# Substitutions in a minibinder designed against a YybH family protein

The starting design was a 63-residue minibinder with three helices, modelled against a YybH family protein from *Endozoicomonas atrinae*.

Target sequence: MSEPDVARSMVNLHFSQIAASYKNKNIKELISHYTEDIDLLFWNDIGRPITNRQELALWYEELFSQNDVVSISFQINQVYRCEDVLATASQWKITLKRPDDDSPLEELSLRTTHIFKRQNSNHWLICHLHASPVPSVST

Starting design: MSERDEREFRAVLAKVKRAVEETGSPSPRHAYAILLEAAPSPKGMRKAVRLMQFVYGPGIVTP

Predicted complex (target, then binder):
Amino acid sequence: MSEPDVARSMVNLHFSQIAASYKNKNIKELISHYTEDIDLLFWNDIGRPITNRQELALWYEELFSQNDVVSISFQINQVYRCEDVLATASQWKITLKRPDDDSPLEELSLRTTHIFKRQNSNHWLICHLHASPVPSVST
Amino acid sequence: MSERDEREFRAVLAKVKRAVEETGSPSPRHAYAILLEAAPSPKGMRKAVRLMQFVYGPGIVTP
Repeated sequence: MSEPDVARSMVNLHFSQIAASYKNKNIKELISHYTEDIDLLFWNDIGRPITNRQELALWYEELFSQNDVVSISFQINQVYRCEDVLATASQWKITLKRPDDDSPLEELSLRTTHIFKRQNSNHWLICHLHASPVPSVST
Repeated sequence: MSERDEREFRAVLAKVKRAVEETGSPSPRHAYAILLEAAPSPKGMRKAVRLMQFVYGPGIVTP
């Protein structure tokens, strides 16, 4: 398998596990995909950047208190690798509902950039995440 | 639309509008446009609120 195929497969494995963890609300698994210190950069002046696993865990706790993830999928658009750093662009589609039984489903789309940094071996962790909304197409 | 949904939309809209007014930055302006386009539709408004939670954080729905 070529080096680009290996990088794409590694990203795909991470994202598949993250997707499953969203559905199971497995916060411990979710934060384990990130480096201890996370350089999350949001260029928006609304939200605060998340800079470590503990802050990320609290973020997920609040998110899951208000949302059940019914389905989630991704498409990896690009993977760029230079030595121990890998950048990837992806699109995510998420279907949510409130934890209430009668709550309607809401479908979301996001565009994301992740930066992975190689650890001591063939282990890669996310050190940066930026997401932006994709406007809904009227239906 | 429920009182909870309406309250959340108003809270998100107010925060985004304030960020536009205080900064003029592209991300708050884009978020503001999304919210305004959603506004007459209850489904659109709920969807926009959830989207803003994932982009800016789940706390955006509180005053």

Binder helix 3 laid L51, F54 and V55 across a largely hydrophobic target surface that included L108, L110 and P133. Helix 1 formed salt bridges with target R98, and several parts of the binder surrounded the target loop bearing N44, D45 and I46. All structures and effects on binding described here came from computational prediction, and none was measured.

## Trial 1: S27E and F54M

In helix 2, S27 rested against target N44, while F54 in helix 3 sat among target Y22, L63, I94, L96, L108 and L110. The pair was predicted to boost binding and was carried forward. E27 hydrogen-bonded to target H130, despite lying near the like-charged target D45, and M54 kept the hydrophobic contacts except I94. The new bond or the flexibility of methionine may have helped, but their effects were not separated.

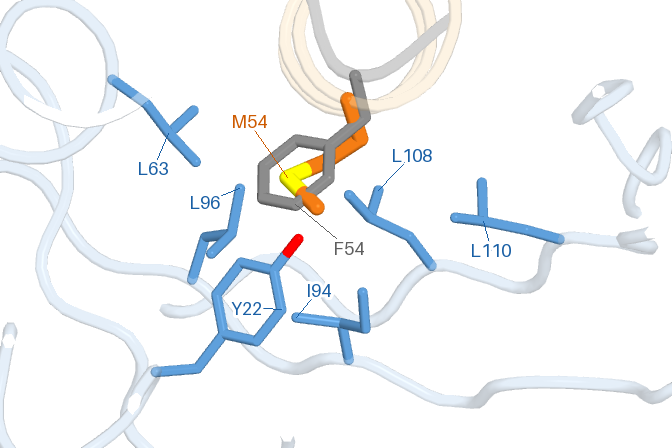
F54M is shown among target Y22, L63, I94, L96, L108 and L110, with the old side chain gray, the new one orange and target residues blue. Each close-up shows one of several predicted models, with close polar atoms joined by dashes; a bond that most other predictions lack is treated as absent in the text.

## Trial 2: V55L

V55, in helix 3, touched target A131, S132 and P133. Leucine left predicted binding essentially unchanged and was not kept. It reached target L110, but binder M54 lost that same contact, so the added bulk may simply have redistributed the packing.

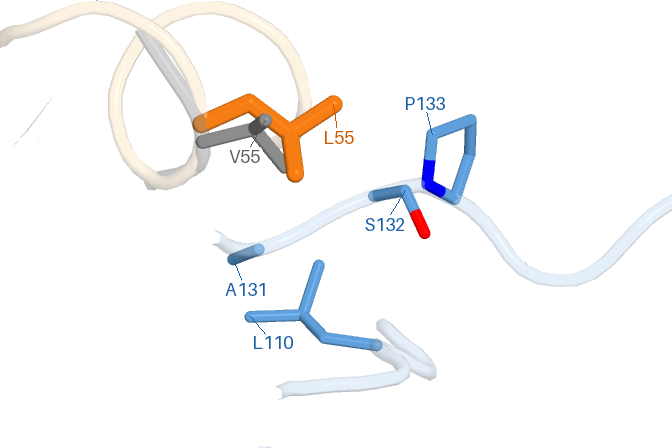
V55L is shown beside target L110, A131, S132 and P133.

## Trial 3: E8R and G57R

E8 in helix 1 formed a salt bridge with target R98, and G57, in the loop after helix 3, grazed target W59. Together the substitutions were predicted to diminish binding sharply, and the binder could not be placed reliably. Repulsion from R98 and crowding at the former glycine were both plausible causes.

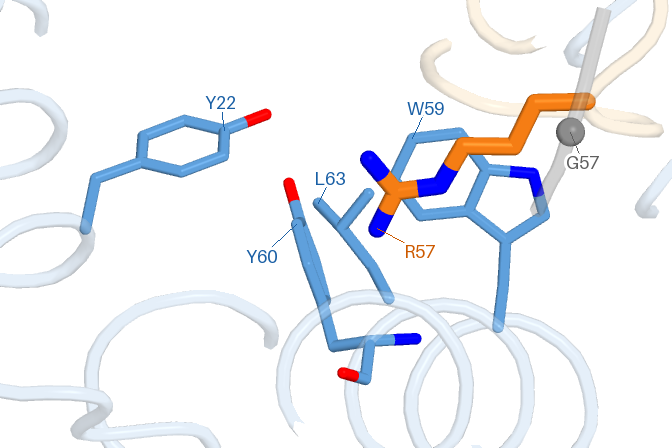
G57R is overlaid on the earlier pose, near target Y22, W59, Y60 and L63.

## Trial 4: R4G

R4 in helix 1 lay against target R98, although both were positively charged. Glycine was predicted to diminish binding. It made no lasting contact with the target, so lost packing or a less stable helix may have outweighed any relief from repulsion.

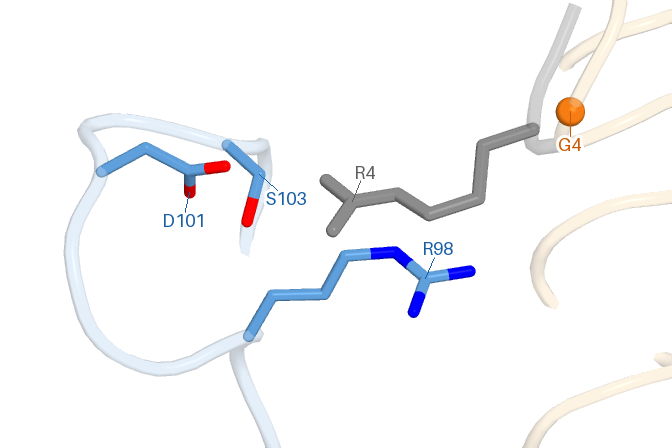
R4G is shown with target R98, D101 and S103.

## Trial 5: I34V and Y56T

I34 in helix 2 contacted target P133 and P135, and Y56 in helix 3 leaned on target N44 and I46. Predicted binding was greatly diminished, and no dependable pose emerged. Both replacements were smaller, which may have left gaps against these target surfaces.

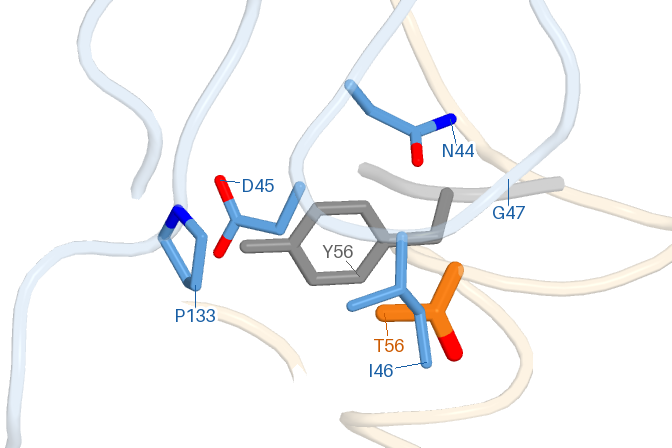
Y56T is shown beside target N44, D45, I46, G47 and P133.

## Trial 6: D5L

D5 in helix 1 formed a salt bridge with target R98. This substitution alone was predicted to diminish binding severely. Leucine found no stable partner on the target, suggesting that the charge pair had been an important anchor.

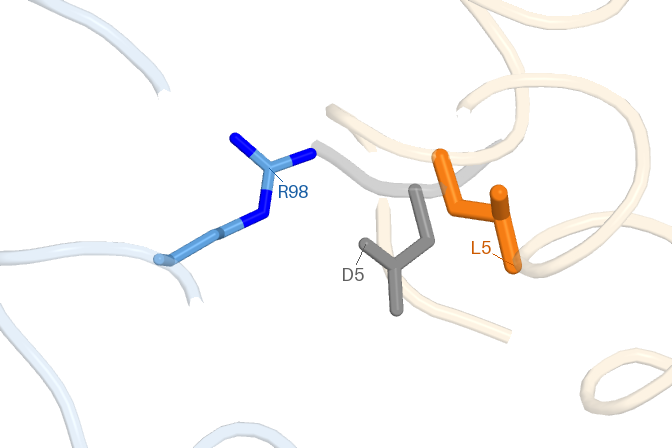
D5L is shown with target R98.

## Trial 7: E27D and M54F

E27 hydrogen-bonded to target H130, and M54 occupied the hydrophobic patch around target L63 and L108. The combination was predicted to diminish binding greatly, leaving the binder's position uncertain. Phenylalanine had fitted in the starting design, so a shorter acid failing to reach H130 was a possible cause, though it was not tested alone.

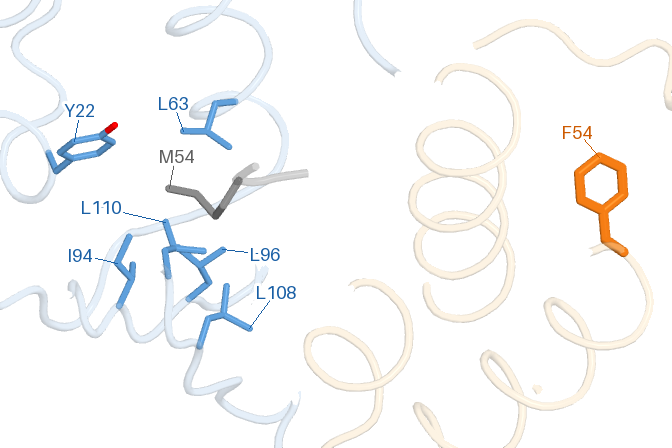
M54F is superimposed on the earlier pose, among target Y22, L63, I94, L96, L108 and L110.

## Trial 8: R50H

R50 in helix 3 lay along target E106 and L108, near the like-charged target R98. With histidine, predicted binding fell steeply and no reliable complex was obtained. The shorter, mostly neutral side chain probably could not match arginine's reach or its attraction to E106.

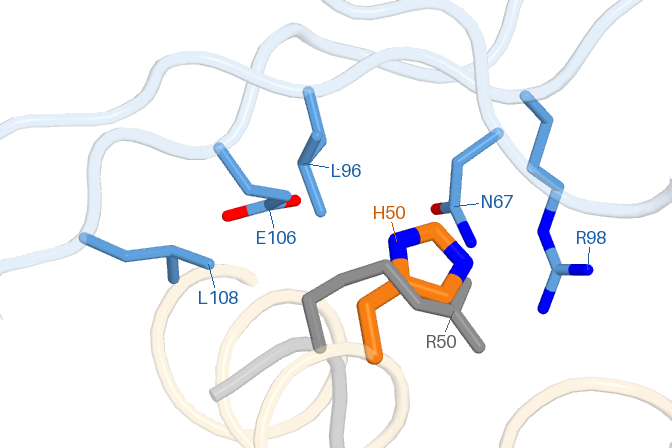
R50H is overlaid on the earlier pose, with target N67, L96, R98, E106 and L108.

## Trial 9: E8Y and G57K

E8 paired with target R98, while G57 made only glancing contact with target W59. These substitutions were predicted to diminish binding markedly, and the pose was unresolved. As in trial 3, an acid was removed and a loop glycine enlarged together, so either could have been responsible.

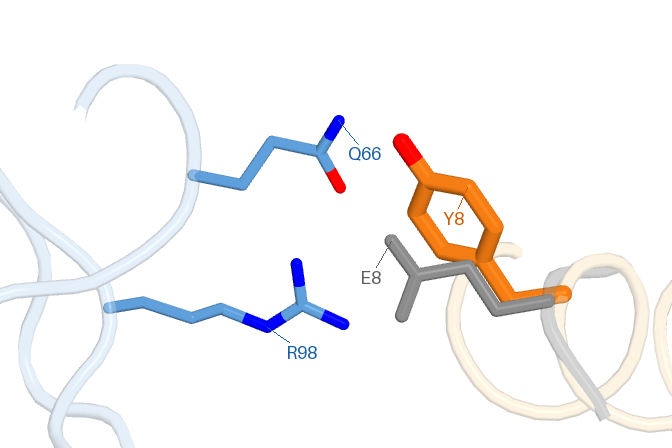
E8Y is placed on the earlier pose, near target Q66 and R98.

## Trial 10: I34D and R46N

I34 covered target P133 and P135, and R46 in helix 3 touched target P104 and formed a salt bridge with target E106. A large loss of binding was predicted, with no trustworthy placement of the binder. Aspartate would likely be poorly suited to the nonpolar proline rings, and asparagine could not preserve the salt bridge.

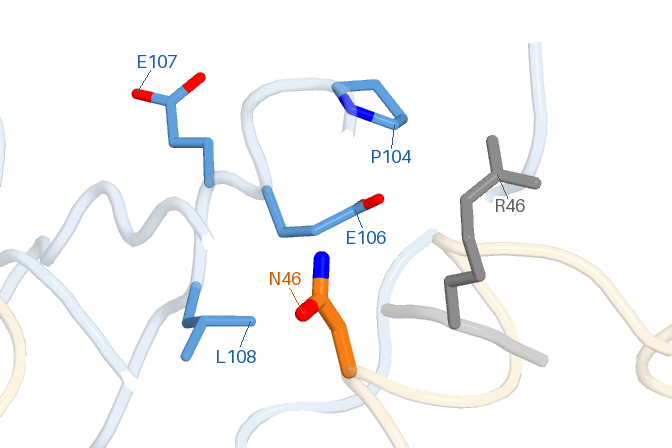
R46N is overlaid on the earlier pose, beside target P104, E106, E107 and L108.

## Trial 11: E27S and R46S

E27 bonded to target H130, and R46 engaged target P104 and E106. The two serines were predicted to diminish binding strongly. S27 hydrogen-bonded to target D45 instead, and S46 to target E106. These neutral side chains apparently did not make up for the longer, charged ones.

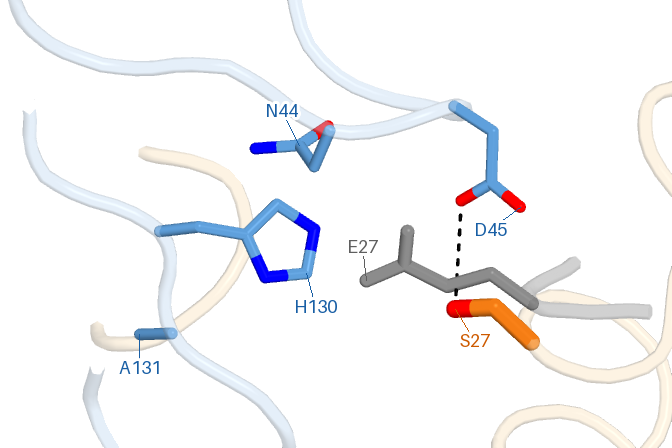
E27S is shown with target N44, D45, H130 and A131.

## Trial 12: R4V and E27R

R4 rested on target R98, and E27 sat near target D45 while bonding to target H130. Predicted binding was much diminished. The binder adopted a different pose, with V4 making no persistent contact and R27 meeting target Q17, E29 and S32. Reversing the charge near D45 thus produced no salt bridge to it, and may have helped unsettle the original arrangement.

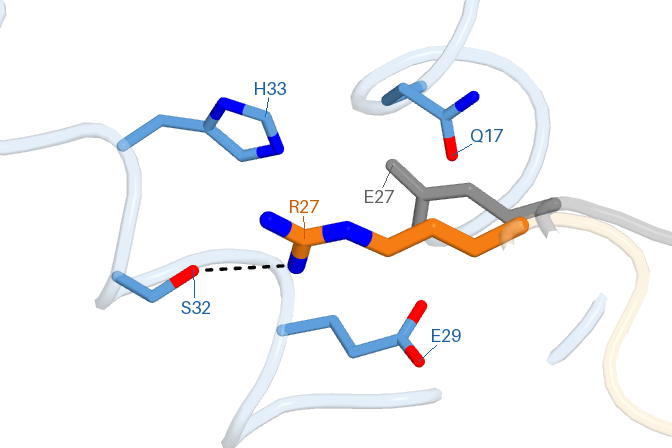
E27R is shown with the old binder superimposed on the new pose, near target Q17, E29, S32 and H33.

## Trial 13: R50Y and L51T

In helix 3, R50 contacted target E106 and L108, and L51 spanned target L108 and P133. The pair was predicted to diminish binding. Y50 lay against target L96, R98 and E106, while T51 retained only P133. Neither touched L108, and binder Q53 lost its hydrogen bond to target N67, which together may explain the decline.

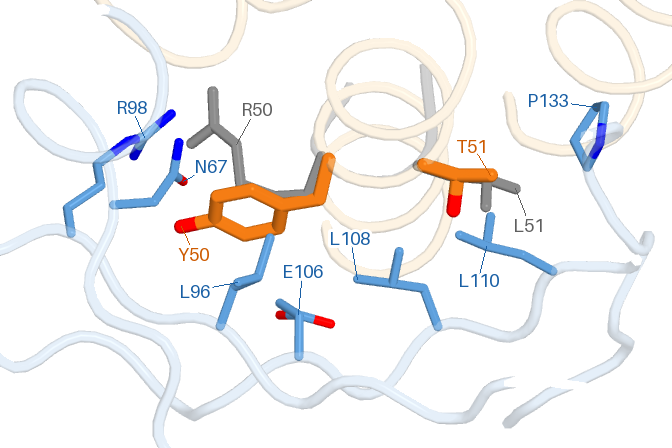
R50Y and L51T are shown with target residues including L96, R98, E106, L108 and P133.

## Trial 14: K47L and Q53R

Also in helix 3, K47 hydrogen-bonded to target S136 and the backbone of target E107, and Q53 to target Q66 and N67. Replacing both was predicted to diminish binding sharply, and no credible pose remained. A leucine side chain cannot donate hydrogen bonds, and arginine may have been too long for the glutamine site.

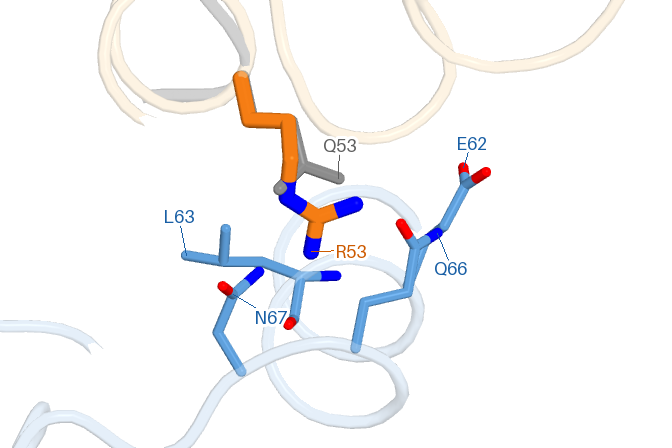
Q53R is overlaid on the earlier pose, near target E62, L63, Q66 and N67.

## Trial 15: D5F

D5 still held its salt bridge to target R98. Phenylalanine was predicted to diminish binding, though less severely than leucine had. The ring lay against R98, suggesting that an aromatic contact with arginine partly compensated for the missing charge.

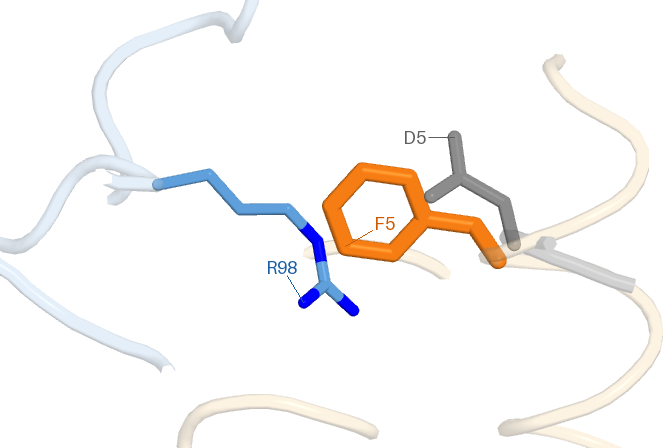
D5F is shown beside target R98.

## Trial 16: I34L and M54F

I34 met target P133 and P135, and M54 touched target Y22, L63, L96, L108 and L110. Predicted binding was diminished, leaving the trial 1 variant as the best design so far. Both replacements kept these partners, and F54 added target I94, so the contacts did not explain the result.

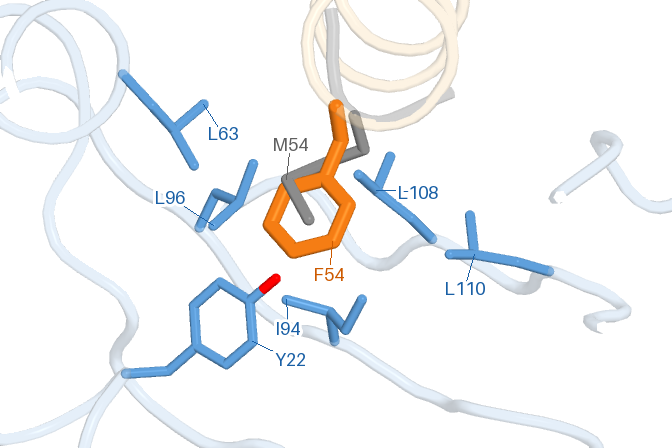
M54F is shown among target Y22, L63, I94, L96, L108 and L110.

## Trial 17: G59E

G59, in the binder's C-terminal loop, only brushed target E62. Glutamate was predicted to boost binding and was retained. E59 brought a like charge near E62, while binder S25 regained a hydrogen bond to target D45 and binder M54 lost contact with target L110. The local contacts offered no clear reason for the gain.

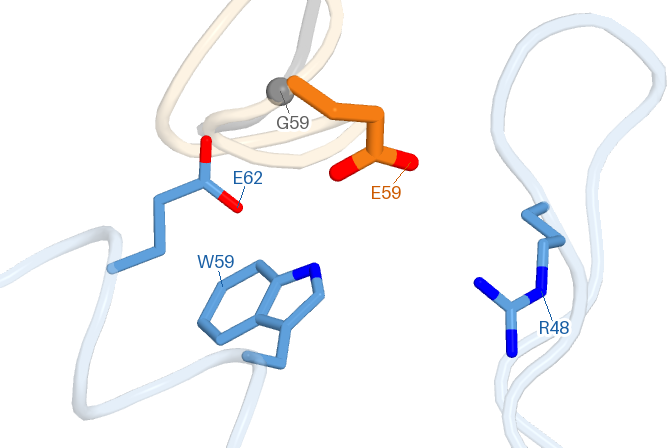
G59E is shown with target R48, W59 and E62.

## Trial 18: K47R and V55A

K47 bonded to target S136 and the E107 backbone, and V55 now touched target L110, A131, S132 and P133. Relative to the best design so far, the pair was predicted to boost binding, and both substitutions were kept. R47 preserved the backbone bond and rested against S136, whereas A55 touched only P133. Binder H30 and K43 gained hydrogen bonds to the target backbone at P133 and L105, respectively. A subtle resettling of the binder may have helped, but neither substitution could be credited alone.

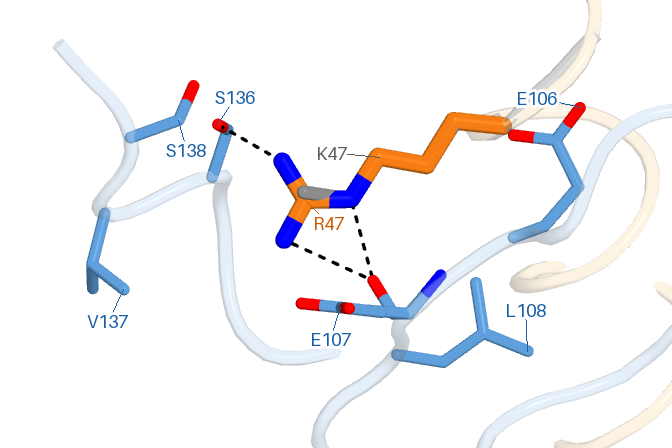
K47R is shown with target E106, E107, L108, S136, V137 and S138.

## Trial 19: I60L

I60, in the C-terminal loop, scarcely reached target I46. Leucine was predicted to boost binding and was adopted. L60 settled against I46, binder E59 gained a hydrogen bond to the backbone of target R48, and binder M54 regained target L108, although binder H30 lost its bond to target P133. Leucine's different branching probably let the loop fit more closely.

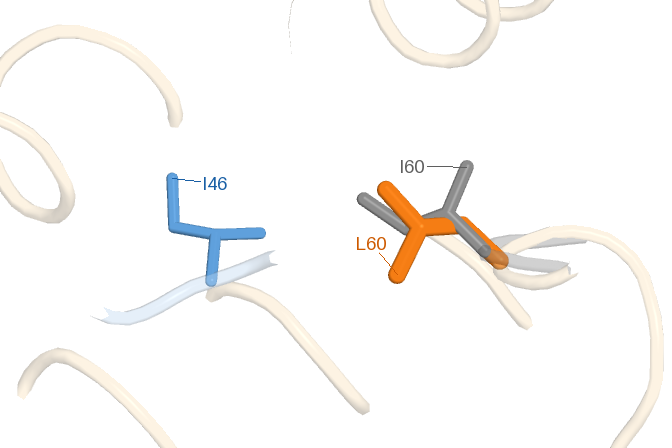
I60L is shown beside target I46.

## Final design: S27E, K47R, F54M, V55A, G59E and I60L

The trial 19 variant was the best overall. Its interface was modelled with confidence, and its combined substitutions were predicted to boost binding greatly over the starting design.

Final design: MSERDEREFRAVLAKVKRAVEETGSPEPRHAYAILLEAAPSPKGMRRAVRLMQMAYGPELVTP

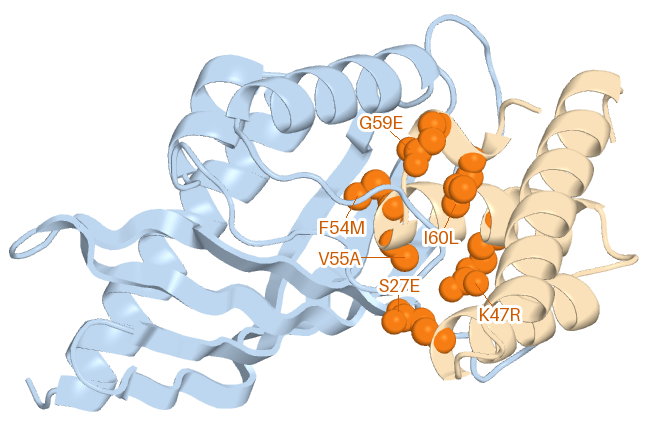
The whole final complex is shown with the target pale blue, the binder pale orange and the side chains that differ from the start as orange spheres.

## What the predictions favored

The predictions favored a hydrophobic center, with binder L51 and M54 covering the surface formed by target L63, L96, L108, L110 and P133, and binder I34 against target P133 and P135. Extra bulk was unnecessary at binder position 55, where leucine changed little and alanine was part of an improved pair. Target I46 was enclosed by binder A19, P28, Y56 and L60, with leucine preferred to isoleucine at position 60.

Around this center, the favored side chains were charged or polar: acids at binder positions 5 and 8 facing target R98, arginine at 4 alongside them, and arginines at 46 and 50 near target E106. Hydrogen bonds ran from binder E27 to target H130, from a basic residue at 47 to the target E107 backbone, and from Q53 to target Q66 and N67. Glutamate was preferred to glycine at binder position 59. Single substitutions supported the preferences at 4, 5, 50, 59 and 60, while the others rested on paired changes or modelled contacts.

The predictions argued against removing the acids facing target R98 or shortening the arginines near target E106. Less certainly, they disfavored enlarging binder G57 or replacing I34, L51 or Y56 with smaller or more polar residues. A nearby like charge was not in itself a reason to change a residue, since binder R4, R50 and E59 each had one in the best design.